# Side-chain replacements in a minibinder for a 4-oxalocrotonate tautomerase-like protein

The target was a 4-oxalocrotonate tautomerase-like domain-containing protein from Erwiniaceae.

Target sequence: MPHINVSFHQGPETQVDLQALSSALTEVIVEKLGINSQFVSVTIEPVDKNNWAEQVLKKYIHQPNYQVIKPVSYKYK

Starting minibinder sequence: SEEDELEVLTVNALLDFDKGEPTLYAKDVPPKMMEILEEKKEIIKKAIKMPIDEKEPNYVFIQIIDVSN

The two are predicted to dock like this:
């Protein structure tokens, strides 16, 4: 069952079109991998910039049970 | 070493919205998956409107899990 998680820097003026984002990501899976859209789930994770290291880097990128294809190339304070 | 806990393939992609144009960073992503991400990056940019931050980059981290189905 494919799952897509999107984490992004959220500020007070950040706006997200949830339906457009979910539909676009679901289409990625359906079009190229042939998986029925009803089996695709999408989560949206707005992250305050002050919490990026804890909620993204530690939670997802540095986890040993996930294969990290590319380490981040940016410095984070 | 439980294989059932490691059967999940994770694809990580980073969209950098510097100067309003999204740049996709991904390494060793299957070519089929990379093609998909490039096709949809403008739609993803339009779905997430972030203010331009000249001091720090604006990132979107996309994680696709369990694509081995």
């Amino acid at each position: 069952m494919p799952h897509i998680n999107v984490s992004f820097h959220q500020g007070p003026e950040t706006q997200v079109d949830l339906q457009a984002l979910s539909s676009a990501l679901t289409e990625v899976i359906v079009e190229k991998l042939g998986i029925n859209s009803q089996f695709v789930s999408v989560t949206i994770e707005p992250v305050d910039k002050n919490n990026w290291a804890e909620q993204v880097l530690k939670k997802y990128i540095h986890q040993p049970n996930y294969q990290v294809i590319k380490p981040v190339s940016y410095k984070y304070k | 070493s439980e294989e059932d806990e490691l059967e999940v393939l994770t694809v990580n992609a980073l969209l950098d919205f510097d100067k309003g144009e999204p740049t996709l960073y991904a390494k060793d992503v299957p070519p089929k998956m990379m093609e998909i991400l490039e096709e949809k990056k403008e739609i993803i940019k339009k779905a997430i409107k972030m203010p331009i931050d000249e001091k720090e980059p604006n990132y979107v981290f996309i994680q696709i899990i369990d694509v081995s189905n």

All structures here were predicted, and every change in binding was calculated from those models rather than measured.

## A47V

A47V, in the binder's first helix, was disfavored by the calculation. Ala47 had made a backbone hydrogen bond with target Asp17 and rested against target Ala20 and Leu21. The valine design could not be placed reliably, so its contacts were unknown, but a β-branched side chain may have been awkward where the helix ran so close to the target. The starting design remained the parent sequence.

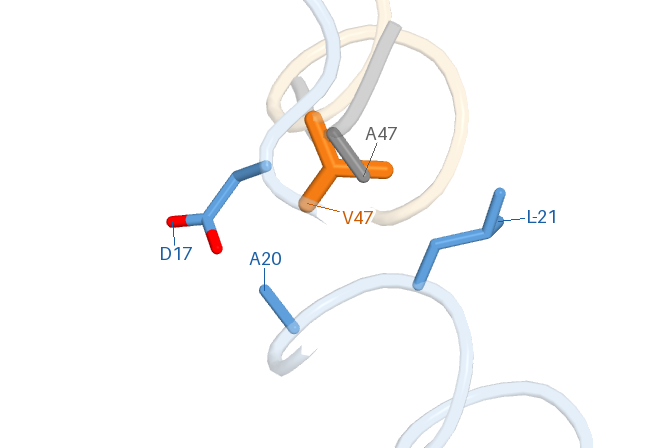
A47V with target Asp17, Ala20 and Leu21, showing the old side chain in gray, the new one in orange and target residues in blue. Dashes in these pictures mark polar contacts in a single prediction; a bond that most other predictions lack is treated as absent in the text.

## M50F

M50F, in the loop after that helix, gave a large predicted gain. Met50 had lain against target His9, and phenylalanine kept that contact while also reaching target Thr14. A flat, rigid ring probably covered this patch better than a flexible thioether. Elsewhere, binder Tyr59 gained a backbone-mediated hydrogen bond to target His9, and binder Met33 lost touch with target Leu33. This design became the parent sequence.

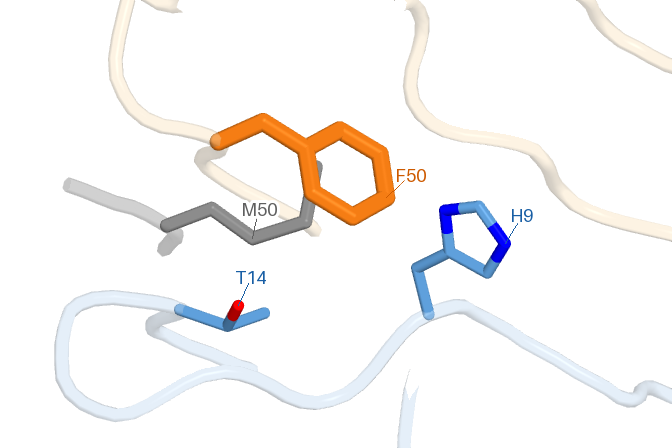
M50F with target His9 and Thr14.

## A26L

The calculation strongly disfavored A26L, a binder loop replacement. Ala26 had only grazed target Ile69, and the leucine design yielded no trustworthy complex. So marginal a contact did not explain the loss, although the loop may have lacked room for a larger residue. Alanine was retained.

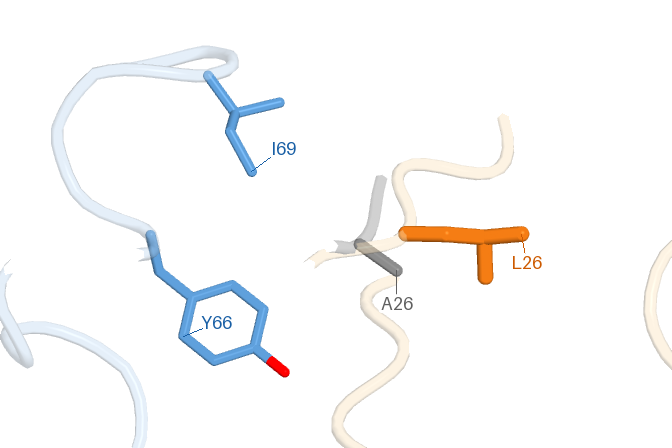
A26L laid onto the parent's pose, with target Tyr66 and Ile69.

## Q63R

Q63R, on the binder's third strand, left predicted binding about the same. Gln63 had paired through its backbone with target Asn5 and leaned on target Tyr60. Arginine preserved both interactions, added hydrogen bonds to both residues and lay against the asparagine. The cost of ordering and desolvating a long, charged side chain may have offset these additions, and the parent sequence kept glutamine.

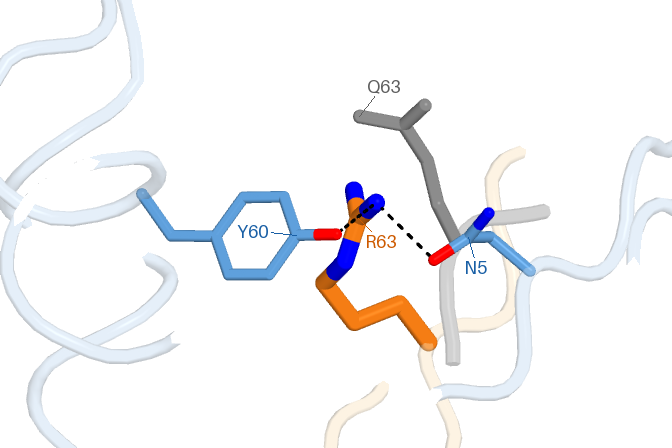
Q63R with target Asn5 and Tyr60.

## E54W

E54W, in the loop before the binder's third strand, brought a large predicted loss and was dropped. Glu54 had formed a salt bridge with target Lys49, whereas the tryptophan design had no dependable placement. Trading a carboxylate for a bulky, neutral indole beside a lysine was a plausible cause, though the effects of charge and size could not be separated.

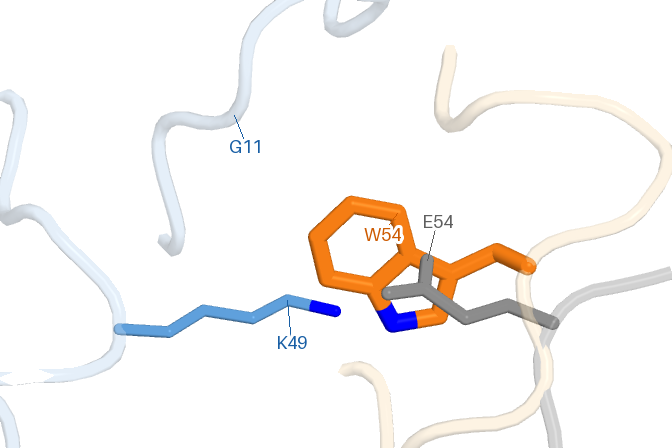
E54W superimposed on the parent's pose, with target Gly11 and Lys49.

## D16E

The calculation was indifferent to D16E, on the binder's first strand. Asp16 had brushed target Lys70, and the longer glutamate brushed target Ser73 instead. Binder Asn58 gained a hydrogen bond to target His9, while binder Asp53 came near the like charge of target Glu13, effects that may have cancelled. The replacement was not kept.

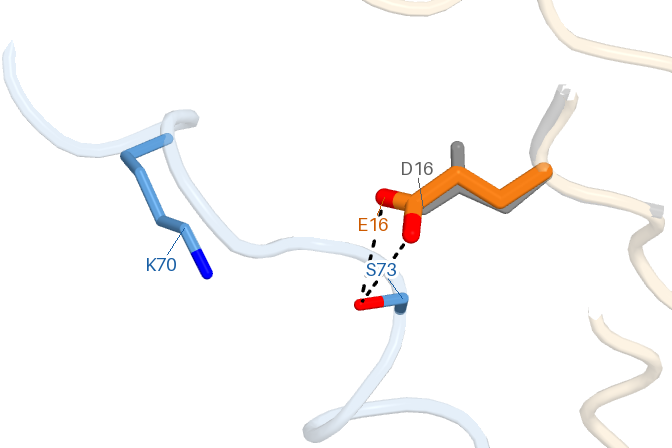
D16E with target Lys70 and Ser73.

## D18E

D18E, farther along the same strand, was neutral in the calculation. Neither acid made a persistent contact with the target. The binder shifted its pose and its Lys40 lost contact with target Val28, without an evident net cost. The parent sequence stayed as it was.

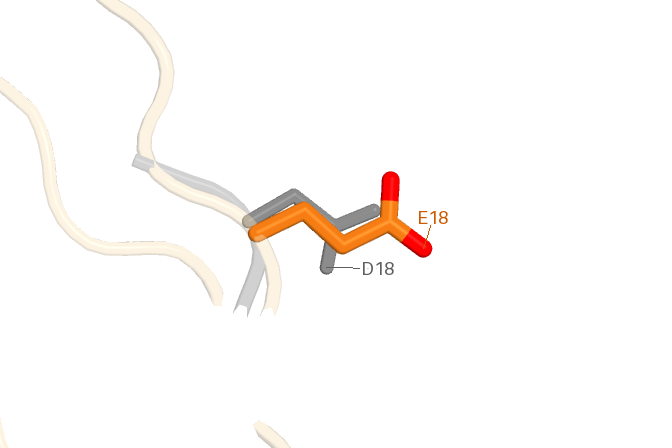
D18E with the old binder laid onto the new pose and no target residue near enough to draw.

## K55R

K55R produced no appreciable predicted change and was set aside. Neither lysine nor arginine at this binder loop position engaged the target steadily, so exchanging one positive side chain for another presumably mattered little to the interface.

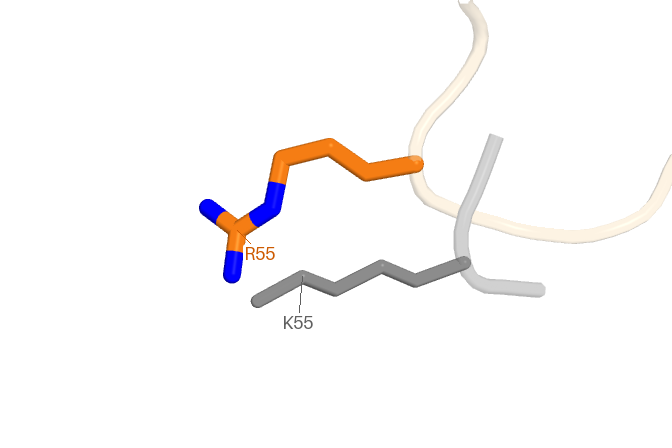
K55R, with no target residue close enough to show.

## Q63V

Q63V, on the binder's third strand, was strongly disfavored by the calculation. Glutamine had provided backbone pairing with target Asn5 and contact with target Tyr60, but the model could not settle on a complex for the valine design. Valine ordinarily suits a strand and can make the same backbone bonds, so the contacts offered no clear explanation. Gln63 stayed in the parent sequence.

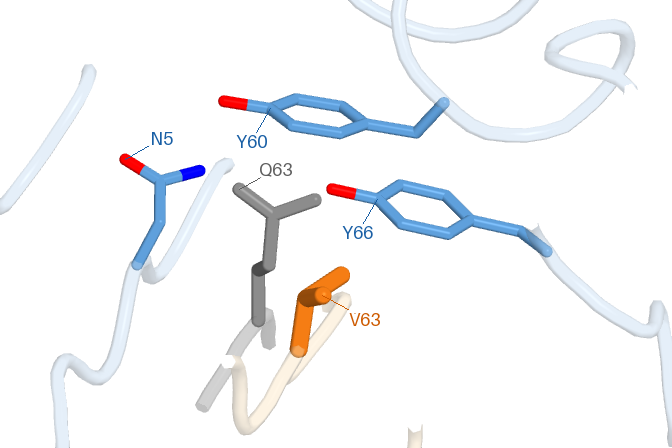
Q63V with target Asn5, Tyr60 and Tyr66.

## L14F

With L14F, on the binder's first strand, predicted binding was essentially unchanged. Leu14 had no consistent target contact in the parent's model, while phenylalanine reached target Trp52, Leu57 and Ile61. Added hydrophobic contact was therefore not enough in itself, for reasons the contacts did not reveal. Leucine was retained.

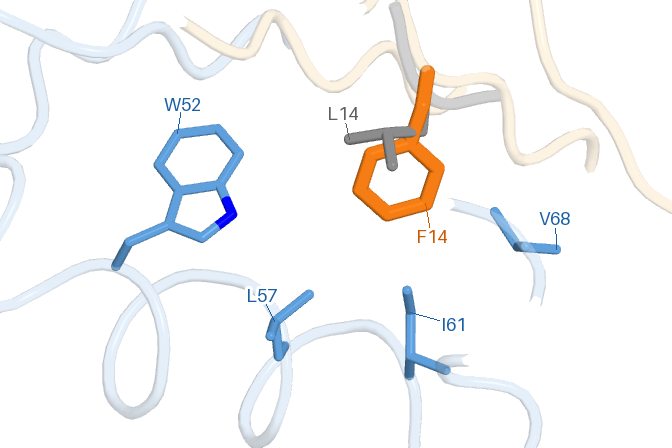
L14F with target Trp52, Leu57, Ile61 and Val68.

## K40F

K40F, in the binder's first helix, was strongly favored by the calculation. Lys40 had formed salt bridges with target Glu27 and Glu31 and touched target Val28. Phenylalanine gave up the salt bridges and settled among target Ile4, Leu25, Val28 and Ile29. Binder Glu39 also gained contact with target Val28, and binder Ile43 with target Leu25.

Burying a ring in this aliphatic patch was probably worth more than the ion pairs, which compete with water at a protein surface. The M50F/K40F design became the parent sequence.

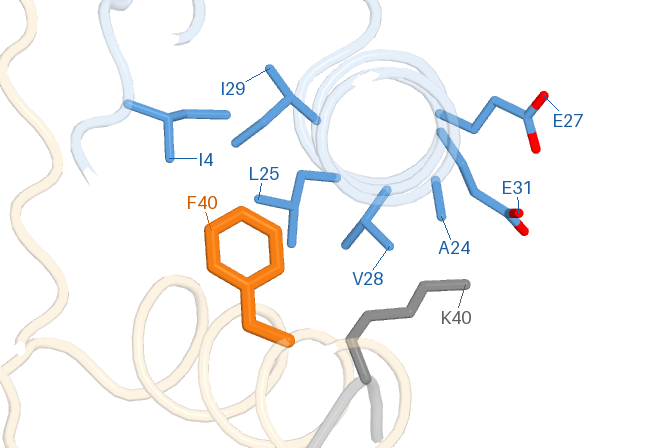
K40F with target Ile4, Ala24, Leu25, Glu27, Val28, Ile29 and Glu31.

## E35D

E35D, earlier in the same helix, made little difference to the calculation. Glu35 had formed a salt bridge with target Lys32, whereas the shorter aspartate held no lasting contact. A backbone hydrogen bond between binder Val67 and target Met1 also disappeared. Neither interaction seemed essential, and the parent sequence kept glutamate.

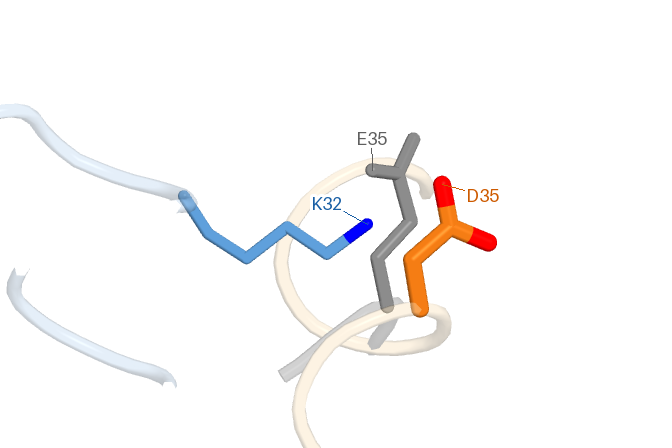
E35D with target Lys32.

## Q63V in the M50F/K40F background

Q63V, now made alongside binder Phe40, was neutral in the calculation and was not carried forward. In this parent's model, binder Gln63 showed only its backbone pairing with target Asn5. Valine maintained that pairing and added contact with target Tyr60.

The same replacement had caused a large predicted loss earlier, and the two parent sequences differed only by K40F. Firmer anchoring of the helix may have made the complex more tolerant of a change on the strand.

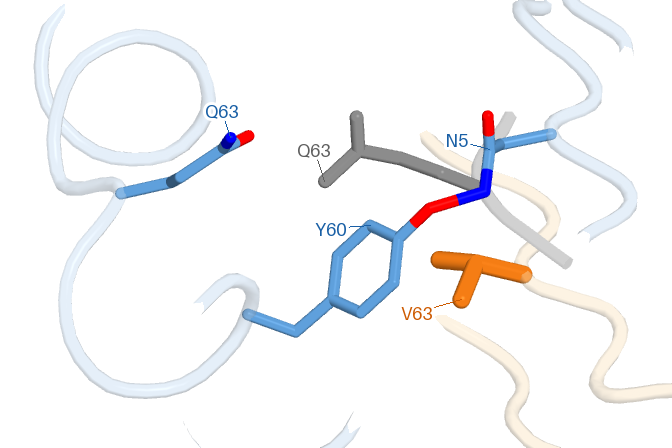
Binder replacement Q63V with the target's Asn5, Tyr60 and Gln63.

## D66Y

D66Y, toward the end of the binder's third strand, gave a predicted gain. Asp66 had hydrogen-bonded to the backbone of target Met1 and rested against target Pro2. Tyrosine only skimmed that proline, and the backbone bond from binder Val67 to target Met1 was lost.

These sparser contacts did not account for the gain. One possibility was that tyrosine, which suits β-structure better than aspartate does, steadied the strand. The M50F/K40F/D66Y design became the parent sequence.

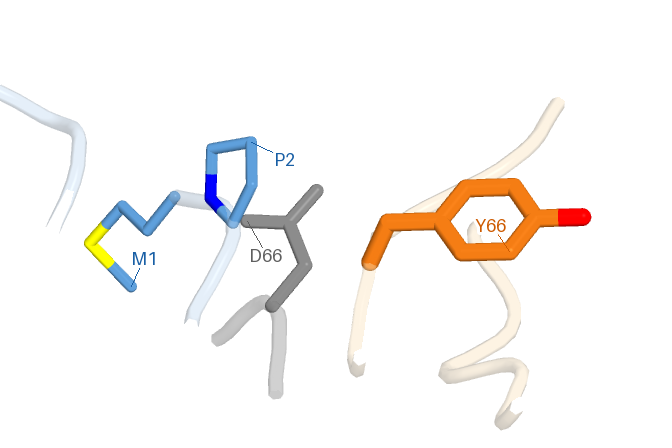
D66Y with target Met1 and Pro2.

## E39Q

The calculation neither favored nor disfavored E39Q, in the binder's first helix. Glu39 had touched target Val28 and formed a salt bridge with target Lys32, while sitting near the negative charge of target Glu31. Glutamine kept only the valine contact, so the lost attraction may have balanced the relieved repulsion. Binder Lys49 also gained a contact with target Gln15. The replacement was not adopted.

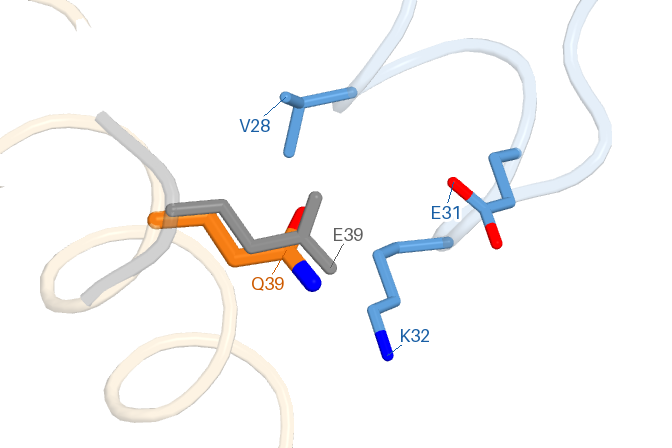
E39Q with target Val28, Glu31 and Lys32.

## E56D

E56D, in the loop before the binder's third strand, left predicted binding level with the parent sequence. Both acids made only glancing contact with target Lys49, so side-chain length apparently mattered little here. Binder Tyr66 came into fuller contact with target Pro2 without a computed benefit, and Glu56 was retained.

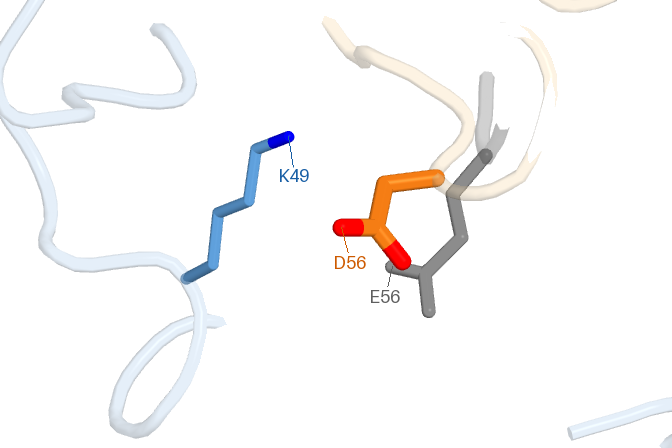
E56D with target Lys49.

## M50F/K40F/D66Y

The best design overall carried M50F/K40F/D66Y. It showed a large predicted gain over the starting sequence, and its interface was modelled with confidence.

Final sequence: SEEDELEVLTVNALLDFDKGEPTLYAKDVPPKMMEILEEFKEIIKKAIKFPIDEKEPNYVFIQIIYVSN

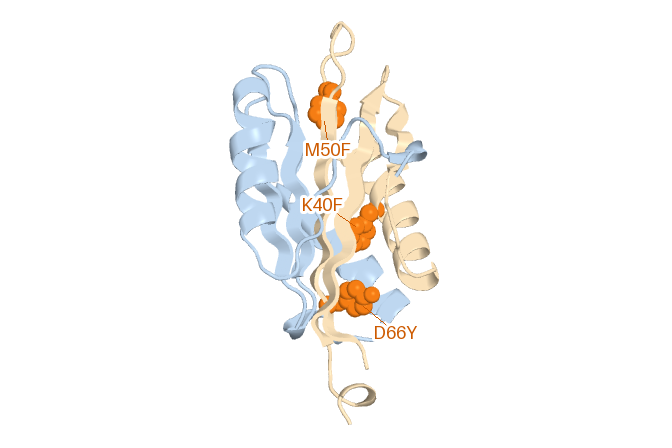
The whole final complex, with the target in pale blue, the binder in pale orange and the side chains that differ from the start as orange spheres.

## What the predictions favored for this target

The predictions favored a binder that paired a strand with the target's N-terminal strand and laid a helix along the neighboring target helix. Binder Tyr59, Phe61, Gln63 and Ile65 made backbone hydrogen bonds with target His9, Ser7, Asn5 and His3, respectively, and the ring of binder Phe61 met target Trp52, Val56 and Tyr60. Nonpolar side chains at binder positions 36, 40, 43, 47 and 48 covered the target's helical face from Leu21 to Leu33. Many of these positions were never varied, so their roles rested on modelled contacts alone.

The clearest preferences were for phenylalanine at binder position 40, among target Ile4, Leu25, Val28 and Ile29, and at binder position 50, against target His9 and Thr14. Tyrosine was preferred to aspartate at binder position 66, for less certain reasons. The calculation also favored keeping alanine at binder positions 26 and 47, and glutamate at binder position 54, opposite target Lys49.

The replacements to avoid, by these predictions, were those that enlarged either alanine or put a bulky aromatic in place of that glutamate. Valine at binder position 63 was a risk, tolerated only once Phe40 was present. Conservative exchanges among the binder's charged and polar residues offered no predicted advantage, and an added ring helped only at particular sites, above all binder positions 40 and 50.